# Editing a nanobody against an AraC family transcriptional regulator

The starting design is a nanobody (VHH) that sits on a largely helical surface of an AraC family transcriptional regulator, whose sequence here may cover just one domain. All structures and binding effects below are model predictions, so experiments might show something different.

Target sequence: MIKELEQFSIFGVSALTNAKFESDVKTSQIIPLWKNFHQILSTPSEIYSVYYDYKNTLDLENLEYKVCVGVKEKEKGEKVLIKEGKYMLFEDFGKPEIITPKLWQEIYKFFKNSNLQRKFETDFDFYTANKVQIYIGIKE

Starting nanobody: QLQLVESGGGLVQAGGSMRLSCAASGSISDYVMGWHRQAPGKQRELVAAIFNKKTYYDDSVKGRFTISRDNTKNTVYLQMNSLKVEDTAVYYCARLGSGPSGLDYWGQGTQVTVSS

Structure prediction before any mutation:
């Protein structure tokens, strides 16, 4: 389902990472980022994980990006913008730890077989109580 | 490099049972592990997944299949009961990634054939 979003901000903690770092738990930057986020904030009802500042988008083995885990309400941390534009929405109900990678697999398959192109500006996961939504920025 | 090796597939009659195993060459405890299957002419589909004590099952296998793991052996299992001909597929073990560069690691697959 295609959604049109206006620009908005989240506030949180960020890390720089790449595809190779995330292939191994010992080098992952995202795993400790979530641990740090939970230490700074009690478990909020709505959490964003925003992927931005992409580099090397034509070479997925060397894909580099920043990730920010945060909340919409101003709290502690860095302000990160989710850019306005068109997004493809992927969503499901269930446990976020299982549903999130399941949805990312659907995302990889969808764009592999689609004429729609990713924009690679901002993409994000949105977590609510029993629902995961993943917004993928698209061209057009 | 994480390596995943499936075993336990083969031929079984409908109504029978089979247990698949997936041995990992490294730690799986901080990742979602899944079993997928690909029937001839179909896309690969997620059948079951596990993260810690949380599990997921596709509706087509609920009540018949059970995923489990032994983190001390870095091994994931799929117990398949009450097998049907439509369960015939190549079954793949995976360590699932997330995010824009989520690298999935896949085994080579093991054939399960259910005859009537």
């Amino acid at each position: 389902m295609i959604k049109e979003l206006e620009q908005f901000s989240i506030f949180g903690v960020s890390a720089l990472t790449n595809a190779k770092f995330e292939s191994d738990v010992k080098t992952s930057q995202i795993i400790p980022l979530w641990k740090n986020f939970h230490q700074i904030l009690s478990t909020p009802s709505e959490i964003y994980s925003v992927y931005y500042d992409y580099k090397n988008t034509l070479d997925l083995e060397n894909l580099e990006y920043k990730v920010c885990v945060g909340v919409k309400e101003k709290e502690k941390g860095e302000k990160v913008l989710i850019k306005e534009g068109k997004y493809m929405l992927f969503e499901d109900f269930g446990k976020p730890e299982i549903i999130t990678p399941k949805l990312w697999q659907e995302i990889y398959k969808f764009f592999k077989n689609s004429n729609l192109q990713r924009k690679f500006e901002t993409d994000f996961d949105f977590y609510t109580a029993n629902k995961v939504q993943i917004y993928i920025g698209i061209k057009e | 490099q994480l390596q995943l090796v499936e075993s336990g597939g083969g031929l079984v009659q409908a109504g029978g049972s089979m247990r698949l195993s997936c041995a990992a060459s490294g730690s799986i405890s901080d990742y979602v592990m899944g079993w997928h299957r690909q029937a001839p002419g179909k896309q690969r589909e997620l059948v079951a997944a596990i993260f810690n004590k949380k599990t997921y099952y596709d509706d087509s296998v609920k009540g018949r299949f059970t995923i489990s793991r032994d983190n001390t052996k870095n091994t994931v299992y799929l117990q398949m009961n009450s097998l049907k001909v439509e369960d015939t597929a190549v079954y793949y073990c995976a360590r699932l990634g997330s995010g824009p560069s989520g690298l999935d690691y896949w085994g080579q697959g093991t054939q399960v054939t259910v005859s009537s």

Numbering runs sequentially along each chain, without an antibody scheme. In the binder's CDR3, Pro100 lies against target Tyr51, Tyr54, Tyr65 and Trp104. CDR1 rests on target Val25, CDR2 covers target Glu97 and Ile98, and framework His36 hydrogen-bonds to target Gln105. Each step edits the parent sequence, meaning the best binder so far.

## 1. Gly97Arg

Gly97, in the binder's CDR3, only grazes target Pro101 and Trp104. With Gly97Arg, the nanobody is predicted to bind about equally well, so the parent sequence stays. The arginine rests against target Tyr108, but binder Gly102 loses its backbone hydrogen bond to that residue. The two changes may cancel.

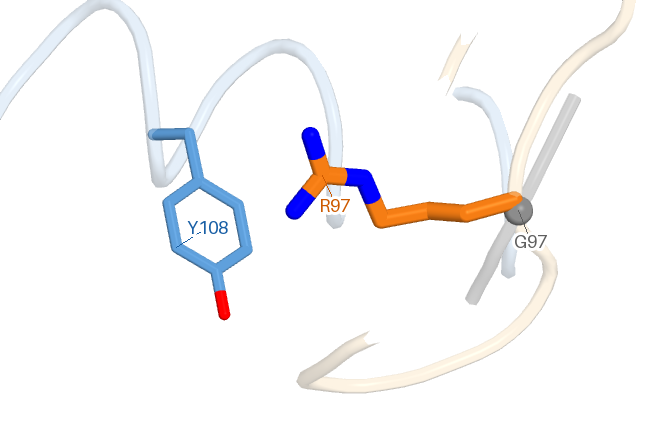
Gly97Arg beside target Tyr108, with the old side chain in gray, the new one in orange and the target in blue. Only one of the repeated predictions is pictured each time, with dashes for its possible hydrogen bonds; the text counts only contacts that most of the models share.

## 2. Ala49Gln + Gly99Arg

Binder Ala49 in CDR2 brushes target Ile98, while Gly99 in CDR3 makes a backbone hydrogen bond to target Tyr108. With both replaced, binding is expected to decrease, and the pair is dropped. The model cannot place this variant reliably, so no contacts explain the result, and neither edit can be singled out.

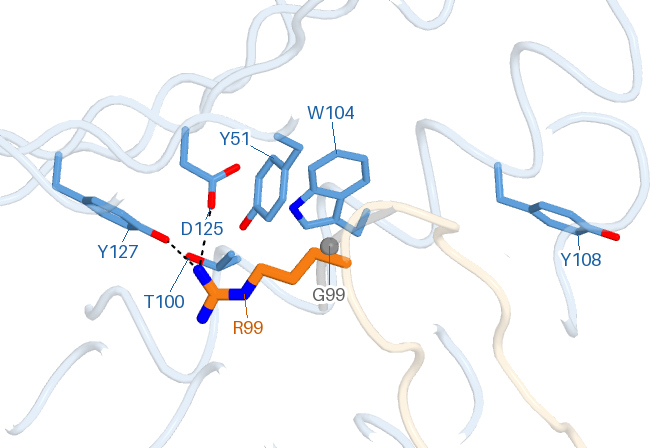
Gly99Arg with target residues including Tyr51, Trp104 and Tyr108.

## 3. Arg95Ser + Gly99Tyr

Binder Arg95 in CDR3 hydrogen-bonds to the backbone of target Ser23, and Gly99 has its bond to target Tyr108. Predicted affinity after these edits turns out lower, so neither is kept. The binding arrangement is again uncertain. A bulky residue at binder position 99 may disturb the loop, but both attempts include a second edit.

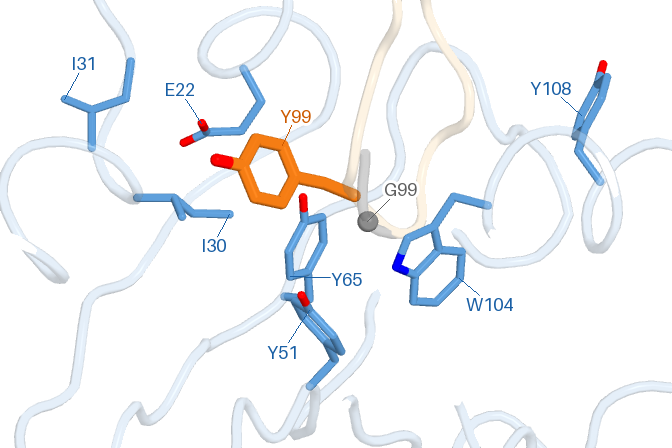
Gly99Tyr with target residues including Tyr51, Tyr65, Trp104 and Tyr108.

## 4. Gly97Arg + Asp104Glu

This step pairs the edit at Gly97, near target Pro101 and Trp104, with a longer acid at CDR3 Asp104, which hydrogen-bonds to target Gln105. The variant is predicted to outperform the parent sequence by a wide margin, and both edits carry forward.

Binder Arg97 lies against target Tyr108, while Glu104 only skims target Gln105 in this model. Binder His36, Phe51 and Leu96 gain packing against target Gln105, Ile98 and Pro101, respectively. Some contacts go, including binder Gly99's bond to target Tyr108. Since Gly97Arg alone is neutral, Asp104Glu appears to make the difference, possibly together with the arginine. Its extra methylene may let the surrounding interface settle more closely.

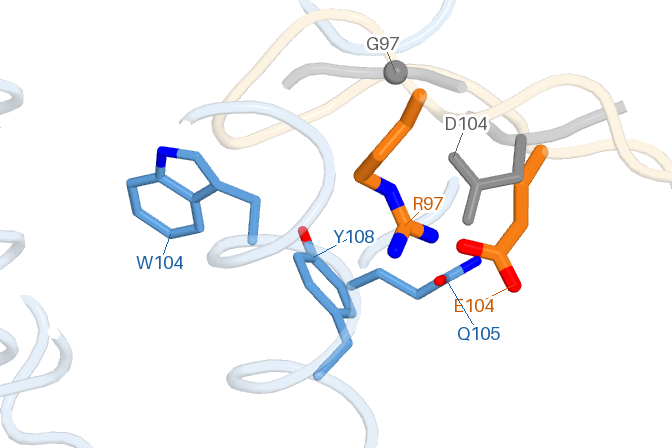
Gly97Arg + Asp104Glu with target Trp104, Gln105 and Tyr108.

## 5. Leu103Lys

Binder Leu103 in CDR3 touches target Ser23 and Glu61 and makes a backbone hydrogen bond to that serine. The affinity prediction for Leu103Lys is an improvement, so it joins the parent sequence. Lysine keeps the backbone bond and gives up the packing. A positive, water-friendly side chain may suit the neighborhood of target Glu61 better, although no salt bridge appears.

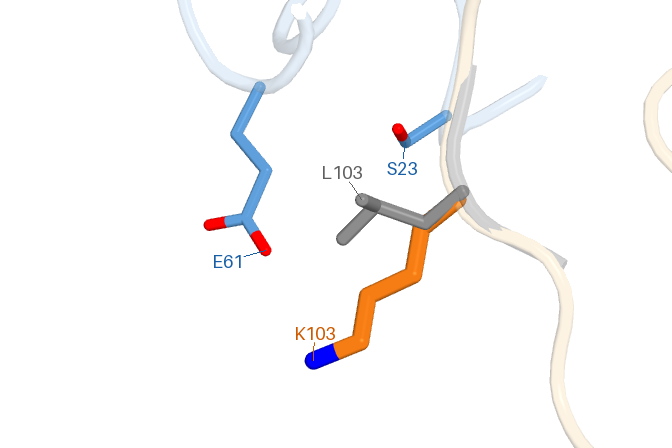
Leu103Lys with target Ser23 and Glu61.

## 6. Lys103Arg

The binder's new Lys103 holds target Ser23 through its backbone. Following Lys103Arg, modelled binding is about as strong as before, and lysine stays. Arginine makes the same bond, suggesting that either long, positive side chain serves here.

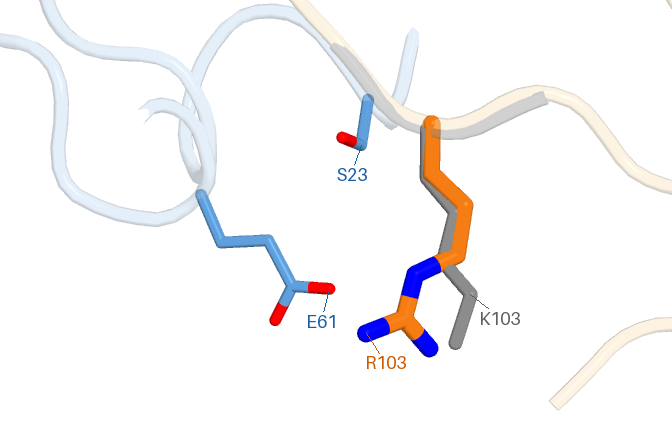
Lys103Arg with target Ser23 and Glu61.

## 7. Ser101Thr

Binder Ser101 in CDR3 nestles against target Ala19 and Tyr65 and hydrogen-bonds to the tyrosine. If it becomes threonine, the nanobody is predicted to bind worse, so serine stays. Threonine preserves those contacts and also reaches target Leu63, while binder Arg44 loses a backbone hydrogen bond to target Lys109. The added methyl may nudge the binder out of its preferred seat.

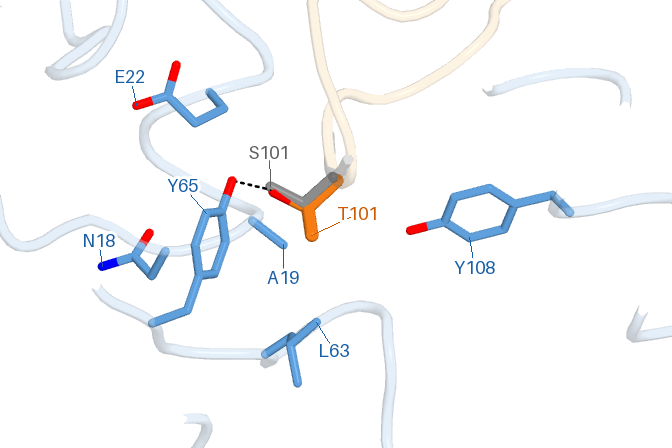
Ser101Thr with target residues including Ala19, Leu63 and Tyr65.

## 8. Lys54Ala + Glu104Asp

Binder Lys54 in CDR2 lies along target Lys95 and forms a salt bridge with target Glu97. In the current parent sequence, Glu104 hydrogen-bonds to target Gln105. Once both are shortened, binding is expected to decrease, and the pair is discarded.

The alanine touches target Glu97 and Ile98 without a salt bridge. The aspartate hardly reaches target Gln105, and binder His36 loses its hold on that residue too. This fits the preference for glutamate in step 4, though either edit could contribute.

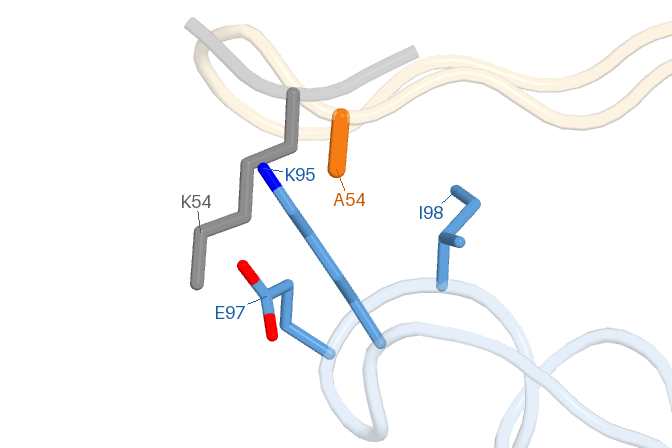
Lys54Ala with target Lys95, Glu97 and Ile98.

## 9. Tyr56Asp

Binder Tyr56 in CDR2 leans on target Ile98 and Lys102. Computed affinity after Tyr56Asp turns out lower, so tyrosine stays. The aspartate still touches target Ile98 and gains a salt bridge with target Lys102. That charge pair probably cannot repay the loss of a broad aromatic surface and the cost of stripping water from an acid.

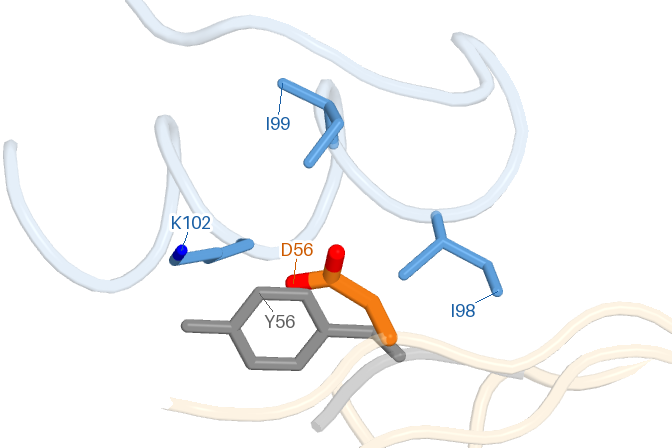
Tyr56Asp with target Ile98, Ile99 and Lys102.

## 10. Phe51Tyr

Binder Phe51 in CDR2 covers target Glu97 and Ile98. If Phe51Tyr goes ahead, it is predicted to roughly match the parent sequence, which is retained. Tyrosine touches the same residues, so the added hydroxyl seems to be tolerated without contributing much.

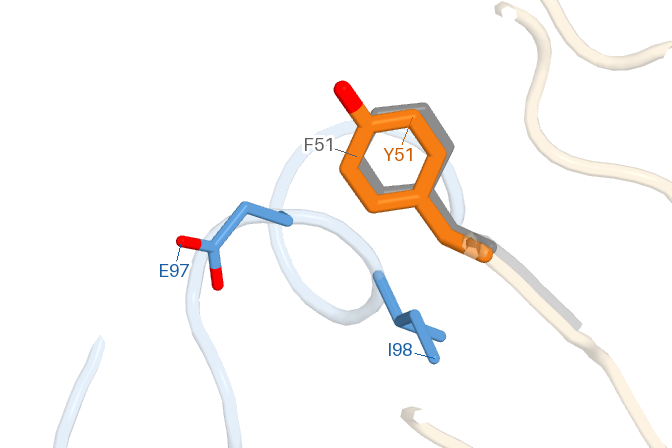
Phe51Tyr with target Glu97 and Ile98.

## 11. Ser101Asp

This edit puts an acid where binder Ser101 meets target Ala19 and Tyr65. The affinity prediction is a decline, and the edit is dropped. Aspartate still hydrogen-bonds to target Tyr65 but trades packing against it for target Leu63. Binder Lys103 also loses its backbone bond to target Ser23. As with threonine, a slightly larger group may displace the loop, and the charge could add a penalty.

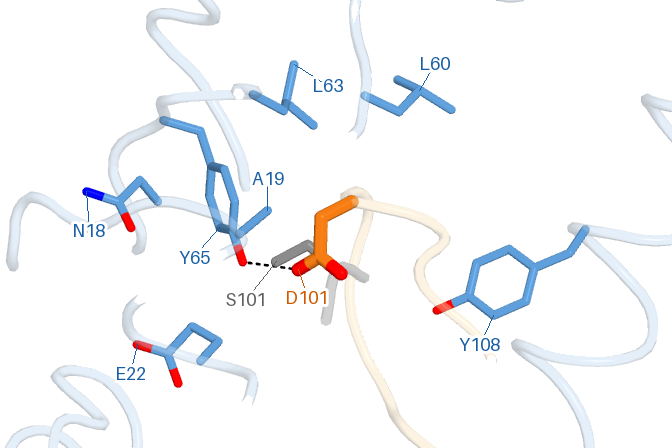
Ser101Asp with target residues including Ala19, Glu22, Leu63 and Tyr65.

## 12. Ser101Phe

An aromatic ring now replaces the hydroxyl of binder Ser101, the hydrogen-bond partner of target Tyr65. Following this edit, the nanobody is predicted to bind far more weakly, and serine stays. Phenylalanine touches target Ala19, Tyr54, Leu63, Tyr65, Tyr108 and Arg118, but the hydrogen bond is gone and binder Pro100 comes off target Tyr65. The wider contact likely comes at the expense of the loop's fit.

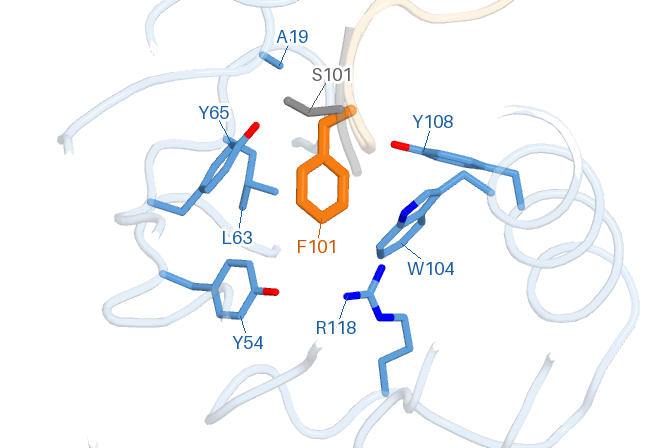
Ser101Phe with target residues including Tyr54, Tyr65, Tyr108 and Arg118.

## 13. Lys54Glu + Lys103Leu

Binder Lys54 pairs with target Glu97, and binder Lys103 makes its backbone bond to target Ser23. If both edits are made, predicted binding is worse, so neither carries forward.

The new glutamate puts a negative charge close to target Glu97, leucine resumes its earlier packing, and binder Glu104 loses its bond to target Gln105. Repulsion may play a part, but undoing the gain from step 5 could be enough to explain the decline.

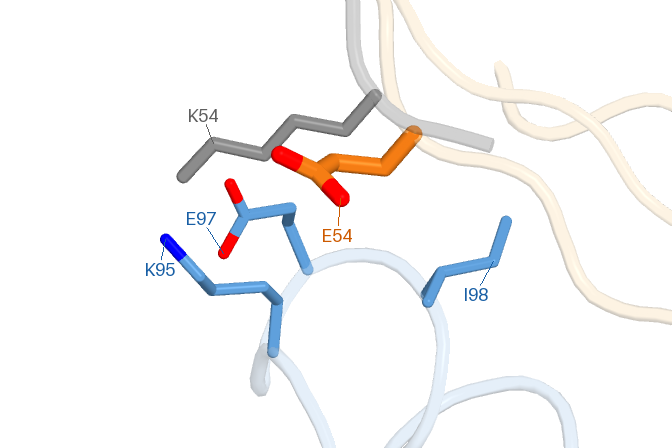
Lys54Glu with target Lys95, Glu97 and Ile98.

## 14. Phe51Gly + Lys54Glu

This pair removes the binder's ring from target Glu97 and Ile98 and reverses the charge of the lysine that pairs with that glutamate. Binding is expected to stay roughly level, and the parent sequence is unchanged.

Glycine makes little contact, but binder Glu54 forms a backbone hydrogen bond to target Glu97, and binder Val32 and Ala49 close onto target Ile98. Removing the ring may allow a compensating rearrangement. In this combination, at least, both the ring and the salt bridge appear dispensable.

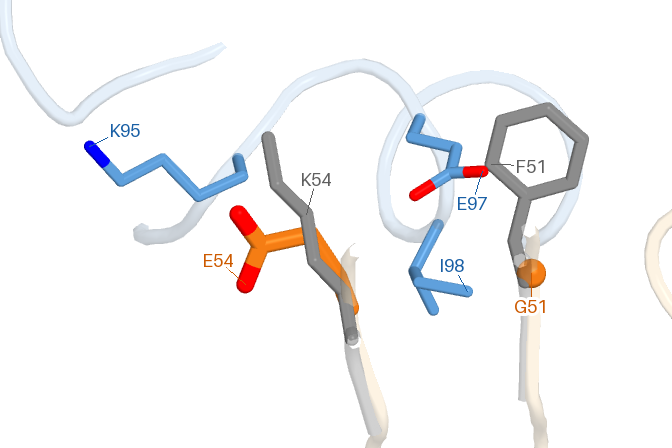
Phe51Gly + Lys54Glu with target Lys95, Glu97 and Ile98.

## 15. Gly102Pro

Binder Gly102 in CDR3 makes only glancing contact with target Ala19, Glu22 and Ser23. Predicted affinity after Gly102Pro turns out far lower, so glycine stays. Proline touches target Leu60, but binder Ser101 stops packing against target Tyr65, and binder Lys103 and Glu104 lose their hydrogen bonds to the target. Proline's constrained backbone probably forces a different loop shape.

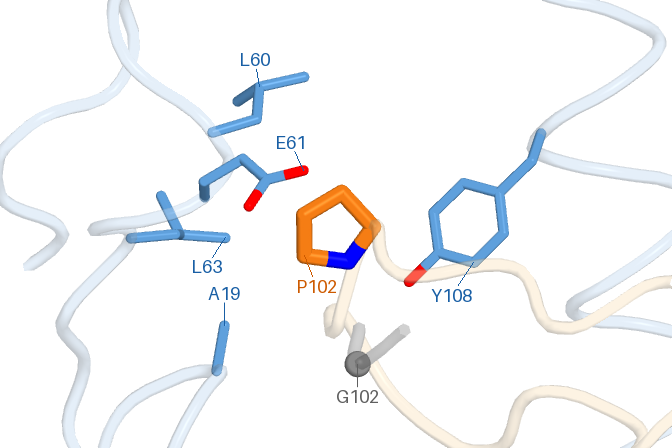
Gly102Pro with target residues including Ala19, Leu60 and Tyr108, the old binder overlaid on the new pose.

## 16. Gly102Val

Here a branched side chain goes where binder Gly102 skirts target Ala19, Glu22 and Ser23. The parent sequence is predicted to remain much the better binder. Valine merely brushes target Tyr108, and binder Lys103 loses its bond to target Ser23, although framework Gln43 gains a hold on target Lys109. The loop seems to need glycine's small size or backbone freedom.

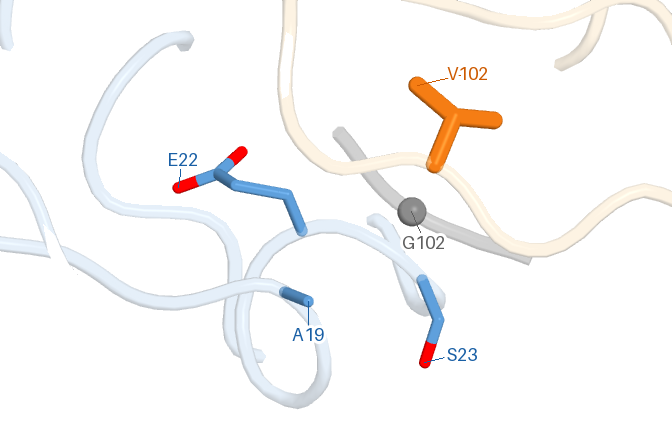
Gly102Val with target Ala19, Glu22 and Ser23.

## 17. Gly102Arg

A long, flexible, charged side chain replaces the same lightly contacting binder glycine. The affinity prediction is a steep decline, and the edit is dropped. Arginine reaches target Leu60 and Tyr108, while binder Arg97 and Pro100 lose their contacts with that tyrosine and binder Ser101 loses its hydrogen bond. Very different replacements all fare poorly, which points to a need for glycine itself.

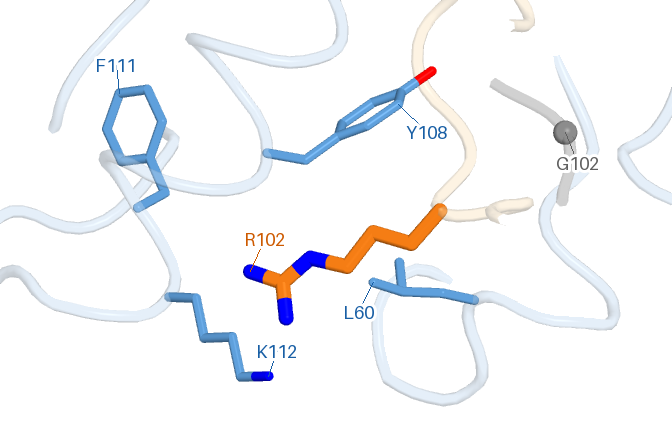
Gly102Arg with target Leu60, Tyr108, Phe111 and Lys112, the old binder overlaid on the new pose.

## 18. Leu96Ile + Glu104Thr

In the binder's CDR3, Leu96 rests on target Pro101 and Glu104 hydrogen-bonds to target Gln105. Following both edits, modelled binding is far weaker, and neither is kept. Isoleucine retains its contact, but threonine scarcely reaches target Gln105, which binder Trp106 now touches. Losing the glutamate is a plausible cause, although the isoleucine's effect cannot be separated from it.

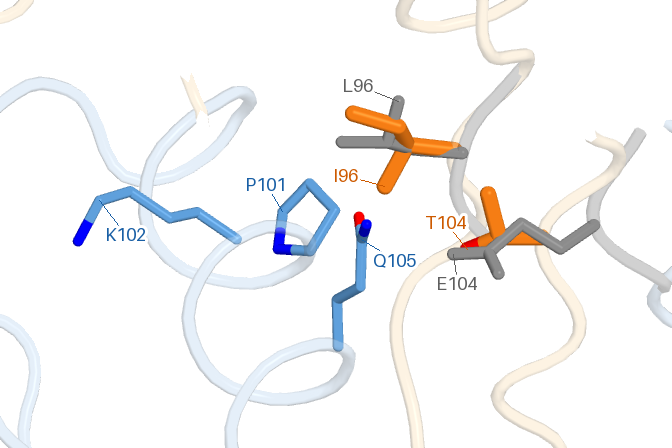
Leu96Ile + Glu104Thr with target Pro101, Lys102 and Gln105.

## The final design and what the target wants

The best design carries Gly97Arg + Leu103Lys + Asp104Glu. It is predicted to bind far better than the start, and its interface is modelled with confidence.

Final nanobody: QLQLVESGGGLVQAGGSMRLSCAASGSISDYVMGWHRQAPGKQRELVAAIFNKKTYYDDSVKGRFTISRDNTKNTVYLQMNSLKVEDTAVYYCARLRSGPSGKEYWGQGTQVTVSS

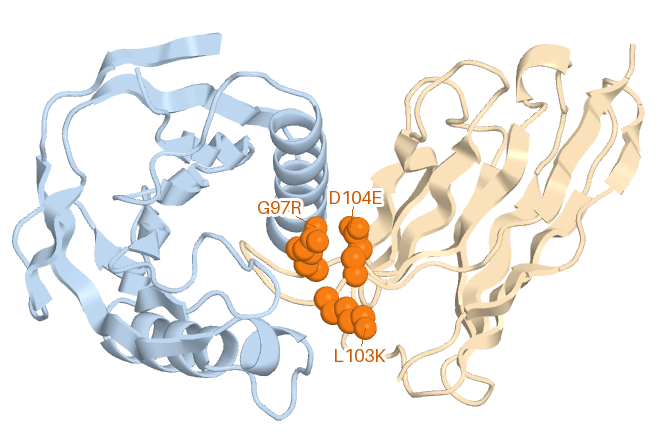
The whole final complex, with the target in pale blue, the binder in pale orange and side chains that differ from the start as orange spheres.

The predictions favor a compact CDR3 tip, with binder Pro100 against target Tyr51, Tyr65 and Trp104, a small Ser101 hydrogen-bonding to target Tyr65, and glycine at 102. Next along the binder, they prefer lysine or arginine to leucine at 103, and glutamate at 104, which joins framework His36 in holding target Gln105. Binder Arg97 lies against target Tyr108 but shows no predicted benefit alone.

In CDR2, the predictions favor tyrosine over aspartate at 56 and accept either phenylalanine or tyrosine at 51. Binder Lys54 is a reasonable partner for target Glu97, though Phe51Gly + Lys54Glu does about as well. Binder Pro100, His36 and the CDR1 residues on target Val25 are never edited, so their importance is inferred from contacts alone.

Above all, the predictions argue against enlarging binder positions 101 and 102, even when that adds contacts. On the less direct evidence of paired edits, they also discourage bulky residues at binder position 99 and shorter side chains at 104.